# A minibinder against an Actinomycetota phosphohydrolase

A tryptophan is the only aromatic residue at this site on the target, a phosphohydrolase from Actinomycetota. Around it lie a loop with accessible backbone groups, a patch of leucines and alanines, and several glutamates.

Target sequence: MTLTLPEVEALARAAHEGQTDKAGRPYAGHLKAVADGVRARGGDDHQIAAAWLHDAIEDEALTEGWLREAALSDRTKAIVLALTKQPGEPPEEYAGRILATPGARLVKEADLAHNANPDRLSVLDEATRTRLTEKYARMRALLGLK

Starting binder, 81 residues: SEEEKREIEKAYEIIYKLYEEEGIRSESLLRRMLKFAEESPEFRRELEEAYREYKKGGGKYKSYLLIRLAQLVEKEEKKRQ

Backbone model:
Amino acid sequence: MTLTLPEVEALARAAHEGQTDKAGRPYAGHLKAVADGVRARGGDDHQIAAAWLHDAIEDEALTEGWLREAALSDRTKAIVLALTKQPGEPPEEYAGRILATPGARLVKEADLAHNANPDRLSVLDEATRTRLTEKYARMRALLGLK
Amino acid sequence: SEEEKREIEKAYEIIYKLYEEEGIRSESLLRRMLKFAEESPEFRRELEEAYREYKKGGGKYKSYLLIRLAQLVEKEEKKRQ
């Protein structure tokens, strides 16, 4: 009925094929790190699947229509949609949606932790690193994370 | 040939439907499929087969279609190394 986690991984890798992160590495490395972080935080398989797919719609690799018809649980679909920013959306509204969606906060926490990793931030210029550090700290505060 | 020209046009039509109707928007994947659709009769046949099987299964196979398409592209790229 629904895809297994290895199948979700393959799906996410296919959706983001050719995409690179800010360090020029294949984007799938970020997705794997977030999925591993969700697992380490005690997340269930639905949350781990959502971690793999959390940027697919935001990065315009797949449409919401595609997600609606995908062989994924309703829980996974809800978390992916909650994590997808709307155009022009204030951080407070985005955070509120995450808090209102069961399971999404844990996935976002893993995402923030990987984005804020010193190894990832060290390749950026100082002004960008400072701005992103402050941005991530604000989102953690809005979500009630330490 | 006229037959090959028709096969290429069919493959392009399928790729356009993947983008427009099926919501597969990865630009890298789409660009590579367009290239191989023009250059490889084997890729065209496999693409048509994958799409036909998807349409027979309805929405159930939508998730596997993307994985299959990535596999076809990877297969073609390996032949060229």

In the starting design, the binder loop from Gly23 to Ser26 pairs backbone to backbone with target Ala61 and Thr63. The binder's fourth helix covers target Leu3, Leu11, Ala14 and Leu62 and reaches the tryptophan, Trp66.

All structures here are computed, and every effect on binding is a prediction model's judgment of the interface, not a measurement. Each step makes one swap in the binder and is compared with the baseline, the best design up to that point.

## The paired loops and the start of the fourth helix

Step 1, p.Gly23Tyr, is predicted to be very harmful. The glycine shares a backbone hydrogen bond with target Thr63, whereas the tyrosine variant cannot be placed reliably on the target. The loop may need a conformation or a close approach that glycine allows.

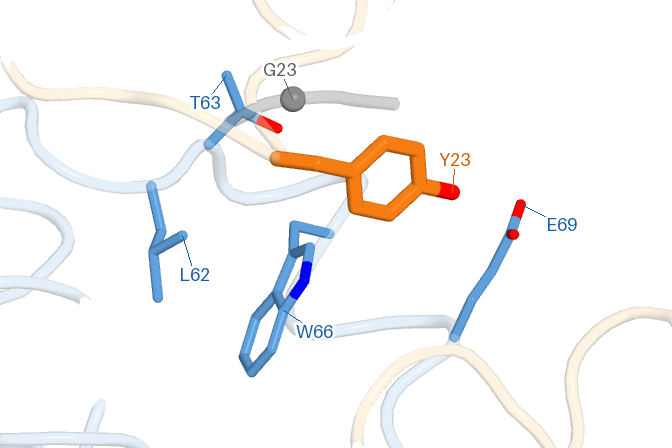
Binder p.Gly23Tyr laid onto the baseline pose, with the old residue gray, the new one orange, and target Leu62, Thr63, Trp66 and Glu69 blue. These views use one predicted model apiece and draw its polar contacts as dashes; the description keeps to bonds found in a majority of the models.

In step 2, p.Ser63Trp in the fourth helix ranks lower. Serine rests against target Leu3 and hydrogen-bonds to the backbone of target Ala71. Tryptophan adds contact with target Leu11 but gives up that bond, and binder Tyr64 loses its packing against Leu3. The added nonpolar surface apparently does not repay these losses.

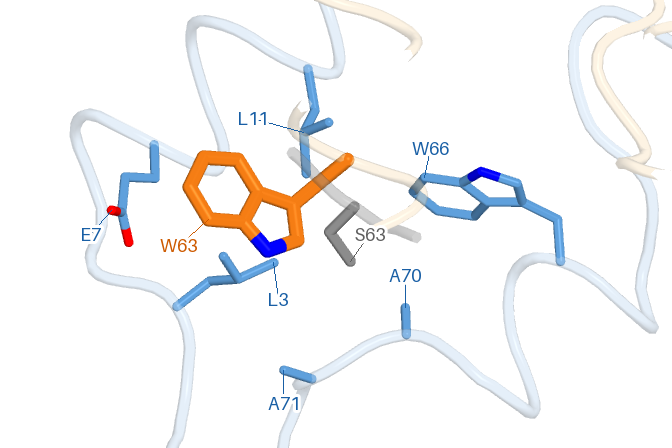
Binder p.Ser63Trp among target Leu3, Leu11, Trp66 and Ala71.

Step 3 makes p.Glu22Gln in the first helix, and predicted binding is much weaker. The glutamate only grazes target Trp66, yet its neutral counterpart leaves the binder's position uncertain. Charge may matter, but the contacts do not explain the result.

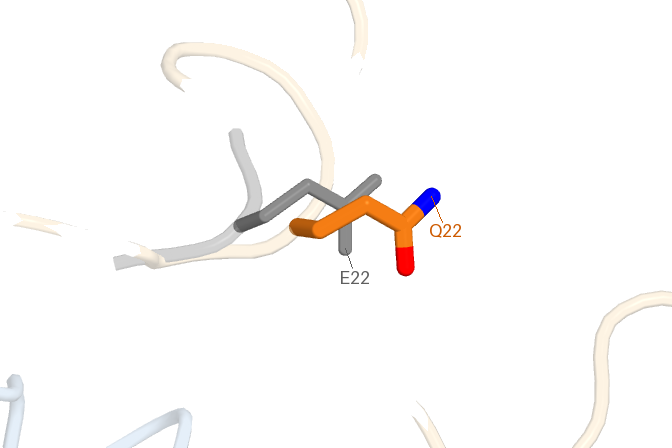
Binder p.Glu22Gln, with no target residue near enough to be drawn.

The swap in step 4, p.Arg25Thr, is computed to be strongly unfavorable. This loop arginine lies against target Ala61 and Thr63 while its backbone bonds to that of Ala61. With threonine, no dependable complex emerges, perhaps because a short side chain cannot cover the same surface.

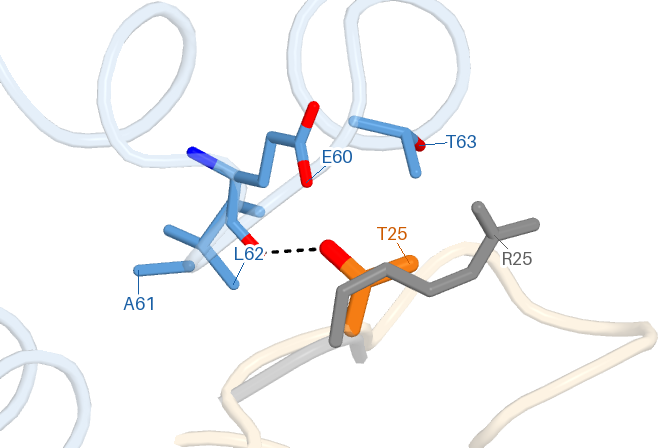
Binder p.Arg25Thr beside target Glu60, Ala61, Leu62 and Thr63.

Step 5, p.Ser63Phe, ranks far lower, and the variant has no well-defined binding mode. Phenylalanine lacks a hydroxyl to bond with the backbone of target Ala71, and its ring probably crowds the space beside target Leu3.

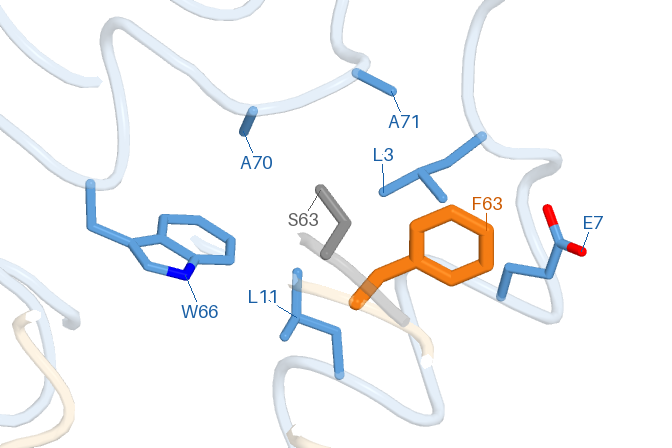
Binder p.Ser63Phe with target Leu3, Leu11, Trp66 and Ala71.

In step 6, p.Arg25Phe is predicted to be very harmful. The arginine's fit along target Ala61 and Thr63 gives way to an uncertain placement. Phenylalanine offers ample packing surface, so bulk alone seems insufficient here.

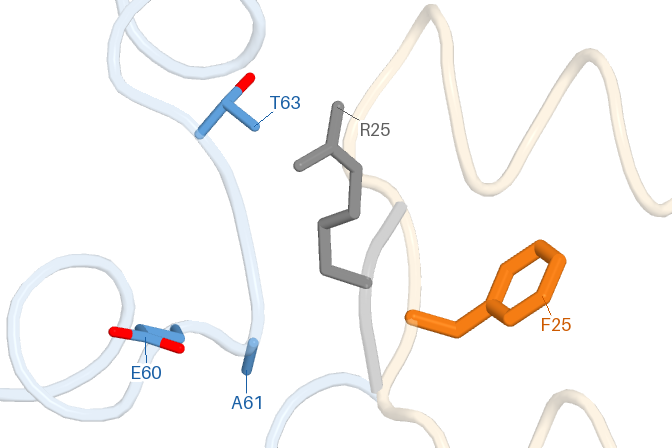
Binder p.Arg25Phe laid onto the baseline pose near target Glu60, Ala61 and Thr63.

With p.Arg25Gln in step 7, predicted binding is far weaker, and the pairing with the target loop is no longer modelled with confidence. Glutamine is flexible and polar, but shorter than arginine and uncharged. Reach or positive charge may count near target Glu60, although the baseline shows no salt bridge there.

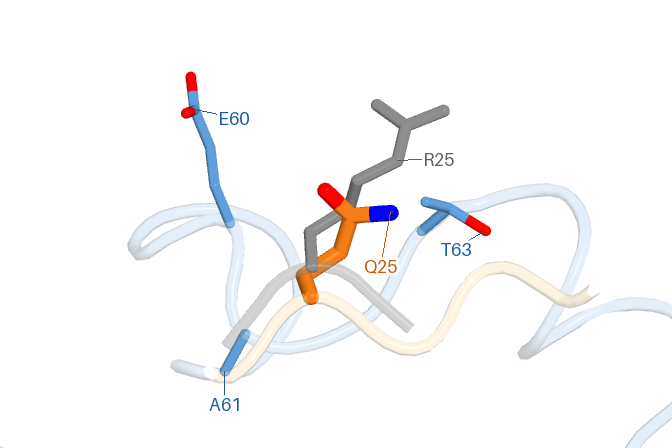
Binder p.Arg25Gln next to target Glu60, Ala61 and Thr63.

Step 8, p.Tyr64Asn in the fourth helix, gives a poorer predicted binder. Tyrosine lies across target Leu3 and Glu7 and hydrogen-bonds to the latter, while asparagine merely brushes Leu3. The bond from binder Ser63 to target Ala71 also disappears, suggesting that the ring helps to seat its neighbor.

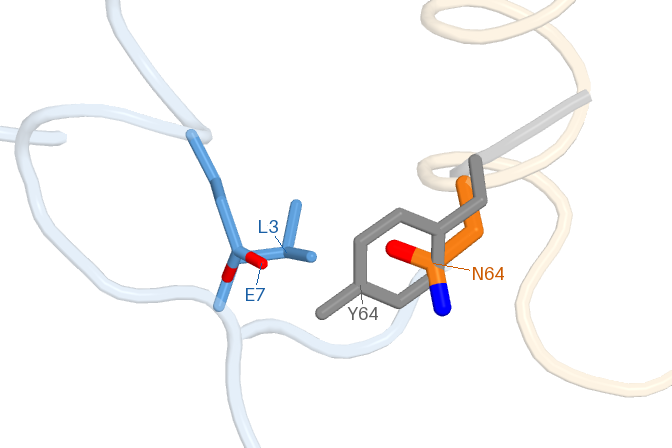
Binder p.Tyr64Asn facing target Leu3 and Glu7.

## The binder loop and the nonpolar patch

In step 9, p.Ile24Lys is computed to be highly unfavorable. This loop isoleucine makes only light contact with target Ala61, Leu62 and Trp66, but the lysine variant finds no convincing position. Placing a charge among such nonpolar neighbors is probably costly.

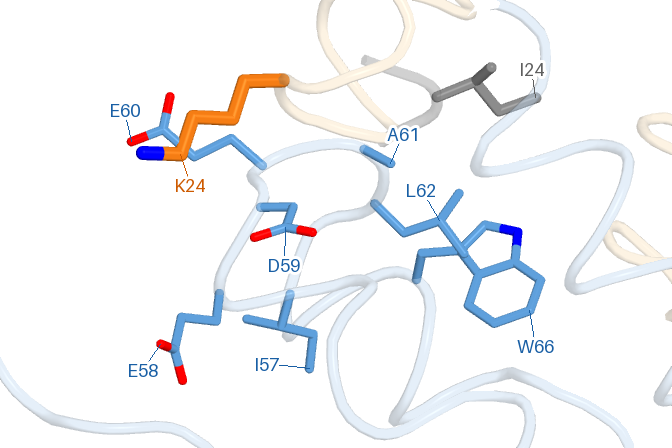
Binder p.Ile24Lys laid onto the baseline pose, with target residues Ile57 through Leu62 and Trp66.

Step 10, p.Ser26Ala in the same loop, ranks higher. Both residues sit against target Ala15 and pair with the backbone of target Ala61, so the contacts do not account for the gain. A methyl group may suit that nonpolar spot better than a hydroxyl. The baseline now carries Ala26.

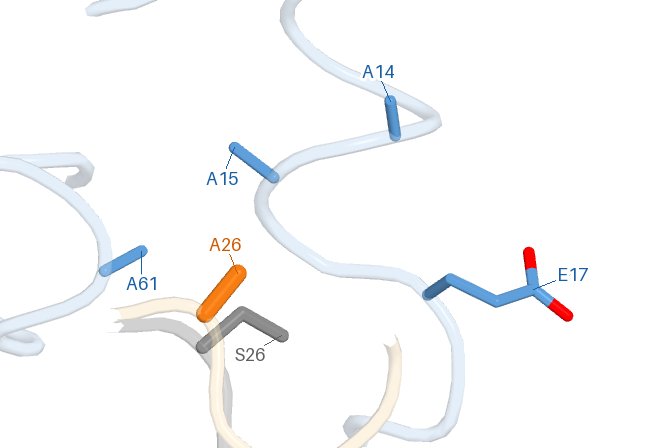
Binder p.Ser26Ala among target Ala14, Ala15, Glu17 and Ala61.

The swap in step 11, p.Glu22Asn, gives a much poorer predicted binder. Asparagine skims target Trp66 as glutamate does, but the binder shifts. Its Arg25 stops packing against target Thr63, its Ala26 loses the backbone bond to target Ala61, and its Arg32 stops packing against target Glu17. Both amides tried here remove a negative charge, which may support the loop indirectly.

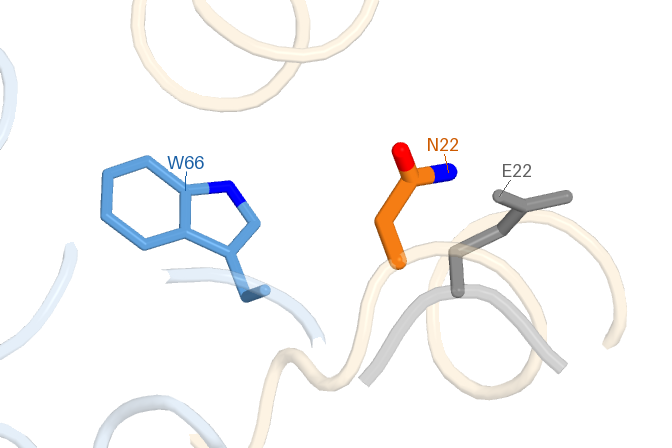
Binder p.Glu22Asn near target Trp66.

In step 12, p.Ser63Leu is predicted to be very harmful, and no trustworthy complex results. Leucine might seem a match for target Leu3, but its side chain cannot replace serine's bond to target Ala71. The difficulty thus appears to extend beyond aromatic rings to other large nonpolar groups.

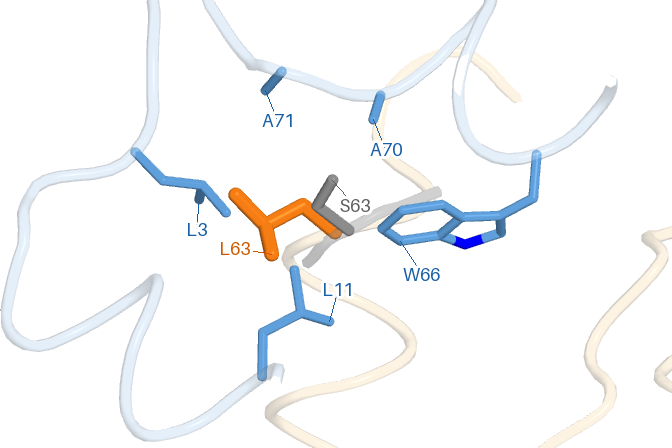
Binder p.Ser63Leu laid onto the baseline pose beside target Leu3, Leu11, Trp66 and Ala71.

Step 13, p.Leu66Trp in the binder's fourth helix, ranks far lower. The leucine nestles among target Leu11, Ala14 and Leu62, whereas the tryptophan variant has no settled placement. The indole is probably too large for a space that leucine already fills.

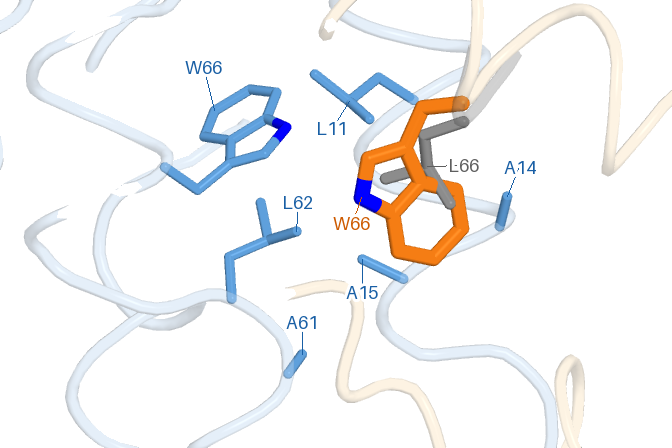
Binder p.Leu66Trp with target Leu11, Ala14, Leu62 and Trp66.

With p.Arg25Ala in step 14, predicted binding is much weaker. Alanine could in principle keep the backbone bond to target Ala61, yet the complex becomes uncertain. The arginine side chain, lying over target Ala61 and Thr63, may be what steadies that pairing.

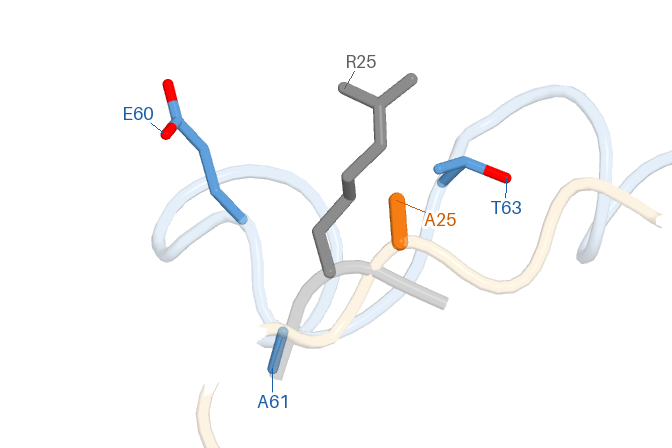
Binder p.Arg25Ala alongside target Glu60, Ala61 and Thr63.

## Around target Trp66 and beyond the rim

Step 15, p.Lys62Asn at the start of the fourth helix, is predicted to be helpful. Lysine lies against target Trp66 and Glu69 and forms a salt bridge with the latter. Asparagine keeps both neighbors but trades the bridge for a hydrogen bond to the Trp66 backbone, while binder Arg32 loses its packing against target Glu17. A short side chain bonded to backbone may be worth more than a flexible ion pair. Asn62 joins Ala26 in the baseline.

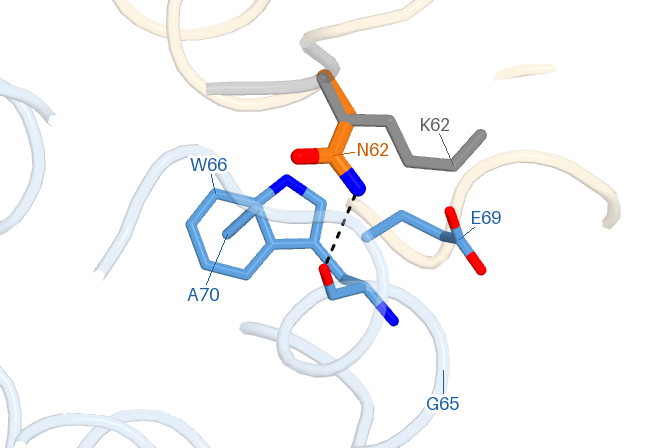
Binder p.Lys62Asn beside target Gly65, Trp66, Glu69 and Ala70.

In step 16, p.Arg52Glu in the third helix is predicted to be harmless, ranking about level with the baseline. Neither residue makes lasting contact with the target, which probably explains why the charge reversal is tolerated. Binder Arg32 regains its packing against target Glu17 without evident benefit, and the swap is not kept.

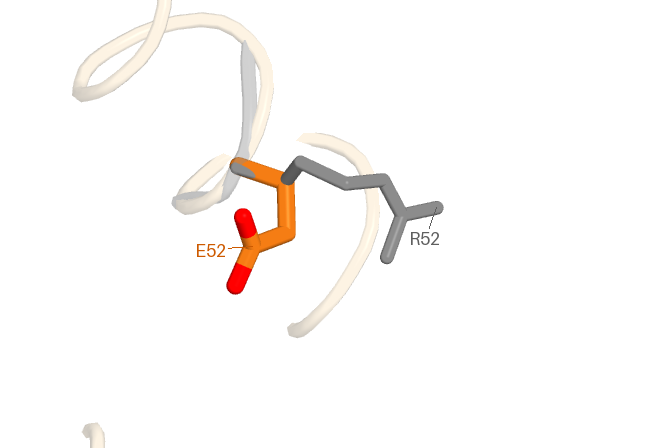
Binder p.Arg52Glu, with no target residue within drawing distance.

Step 17, p.Asn62Tyr, is computed to be strongly unfavorable. Asparagine bonds to the backbone of target Trp66, but with tyrosine the binder cannot be positioned with any assurance. The rigid ring may fit poorly where a small amide or a pliable lysine finds room.

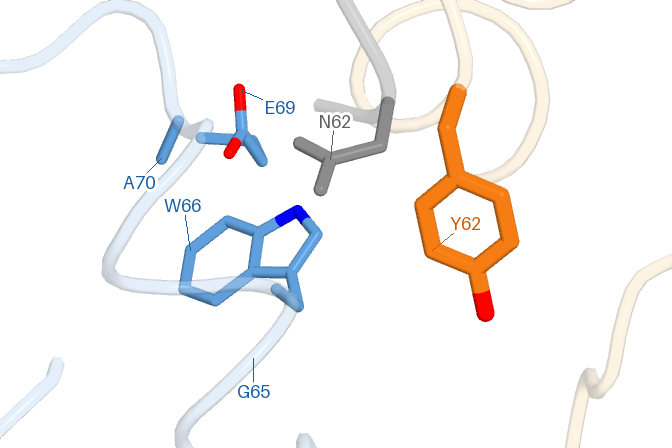
Binder p.Asn62Tyr near target Gly65, Trp66, Glu69 and Ala70.

Step 18 applies p.Ser63Trp to the current baseline, and it ranks far lower. Serine here already touches target Leu3 and Leu11, so tryptophan adds only target Trp66 while forfeiting the bond to target Ala71. Binder Tyr64 loses its packing against target Leu3 and Glu7, and packing against target Ala61 passes from binder Arg25 to Ala26. As in step 2, the ring seems to unseat its neighbor.

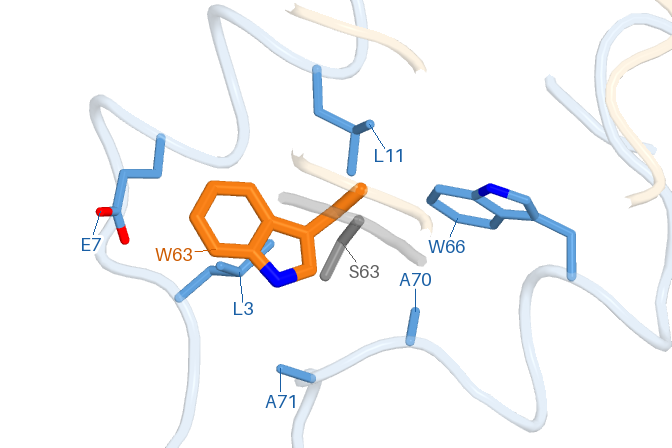
Binder p.Ser63Trp among target Leu3, Glu7, Leu11, Trp66 and Ala71.

In step 19, p.Ile24Tyr gives a far poorer predicted binder. In this baseline the isoleucine rests against target Trp66, and replacing it leaves no credible arrangement of the complex. Tyrosine, like lysine, is longer and has a polar tip, so the position seems to favor a compact nonpolar group.

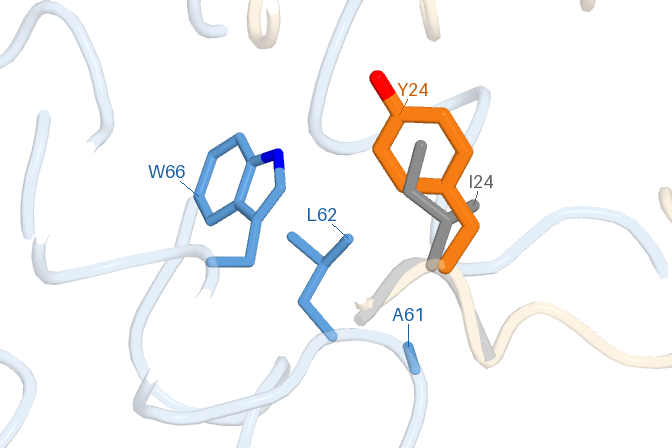
Binder p.Ile24Tyr facing target Ala61, Leu62 and Trp66.

## The interface as a whole

The best design is that of step 15, which carries p.Ser26Ala and p.Lys62Asn. It ranks far higher than the start, and its interface is predicted with confidence.

Final sequence: SEEEKREIEKAYEIIYKLYEEEGIRAESLLRRMLKFAEESPEFRRELEEAYREYKKGGGKYNSYLLIRLAQLVEKEEKKRQ

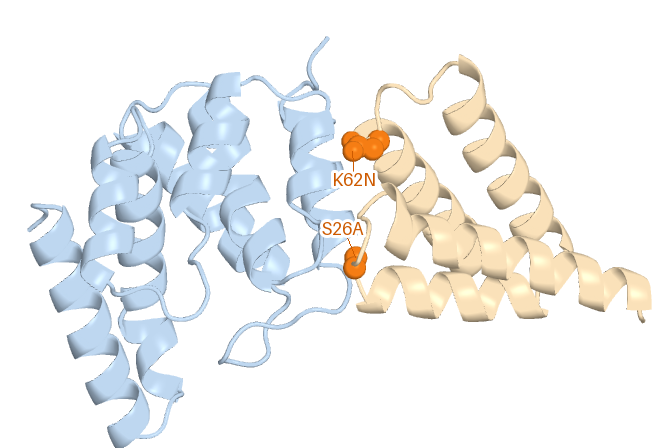
The final complex, with the target pale blue, the binder pale orange, and the side chains from p.Ser26Ala and p.Lys62Asn as orange spheres.

The predictions favor a binder loop that pairs with the backbone of target Ala61 and Thr63. Among the residues tried, they prefer glycine at binder position 23, a compact nonpolar isoleucine at 24, a long, positively charged arginine at 25 and a small alanine at 26, with glutamate just before the loop at 22.

In the binder's fourth helix, they favor small polar side chains that bond to target backbone, Asn62 to target Trp66 and Ser63 to target Ala71. Binder Tyr64 supplies a ring and a hydrogen bond at target Leu3 and Glu7, and binder Leu66 fits the nonpolar patch. Binder Ile67 and Ala70 add packing and Arg32 forms a salt bridge with target Glu17, though no swap tests these three.

The predictions argue against bulky replacements at binder positions 23, 24, 62, 63 and 66, a lysine at 24, neutralizing Glu22, replacing Arg25 and removing the ring of Tyr64. On this surface, they favor close fit and backbone hydrogen bonds over added hydrophobic bulk.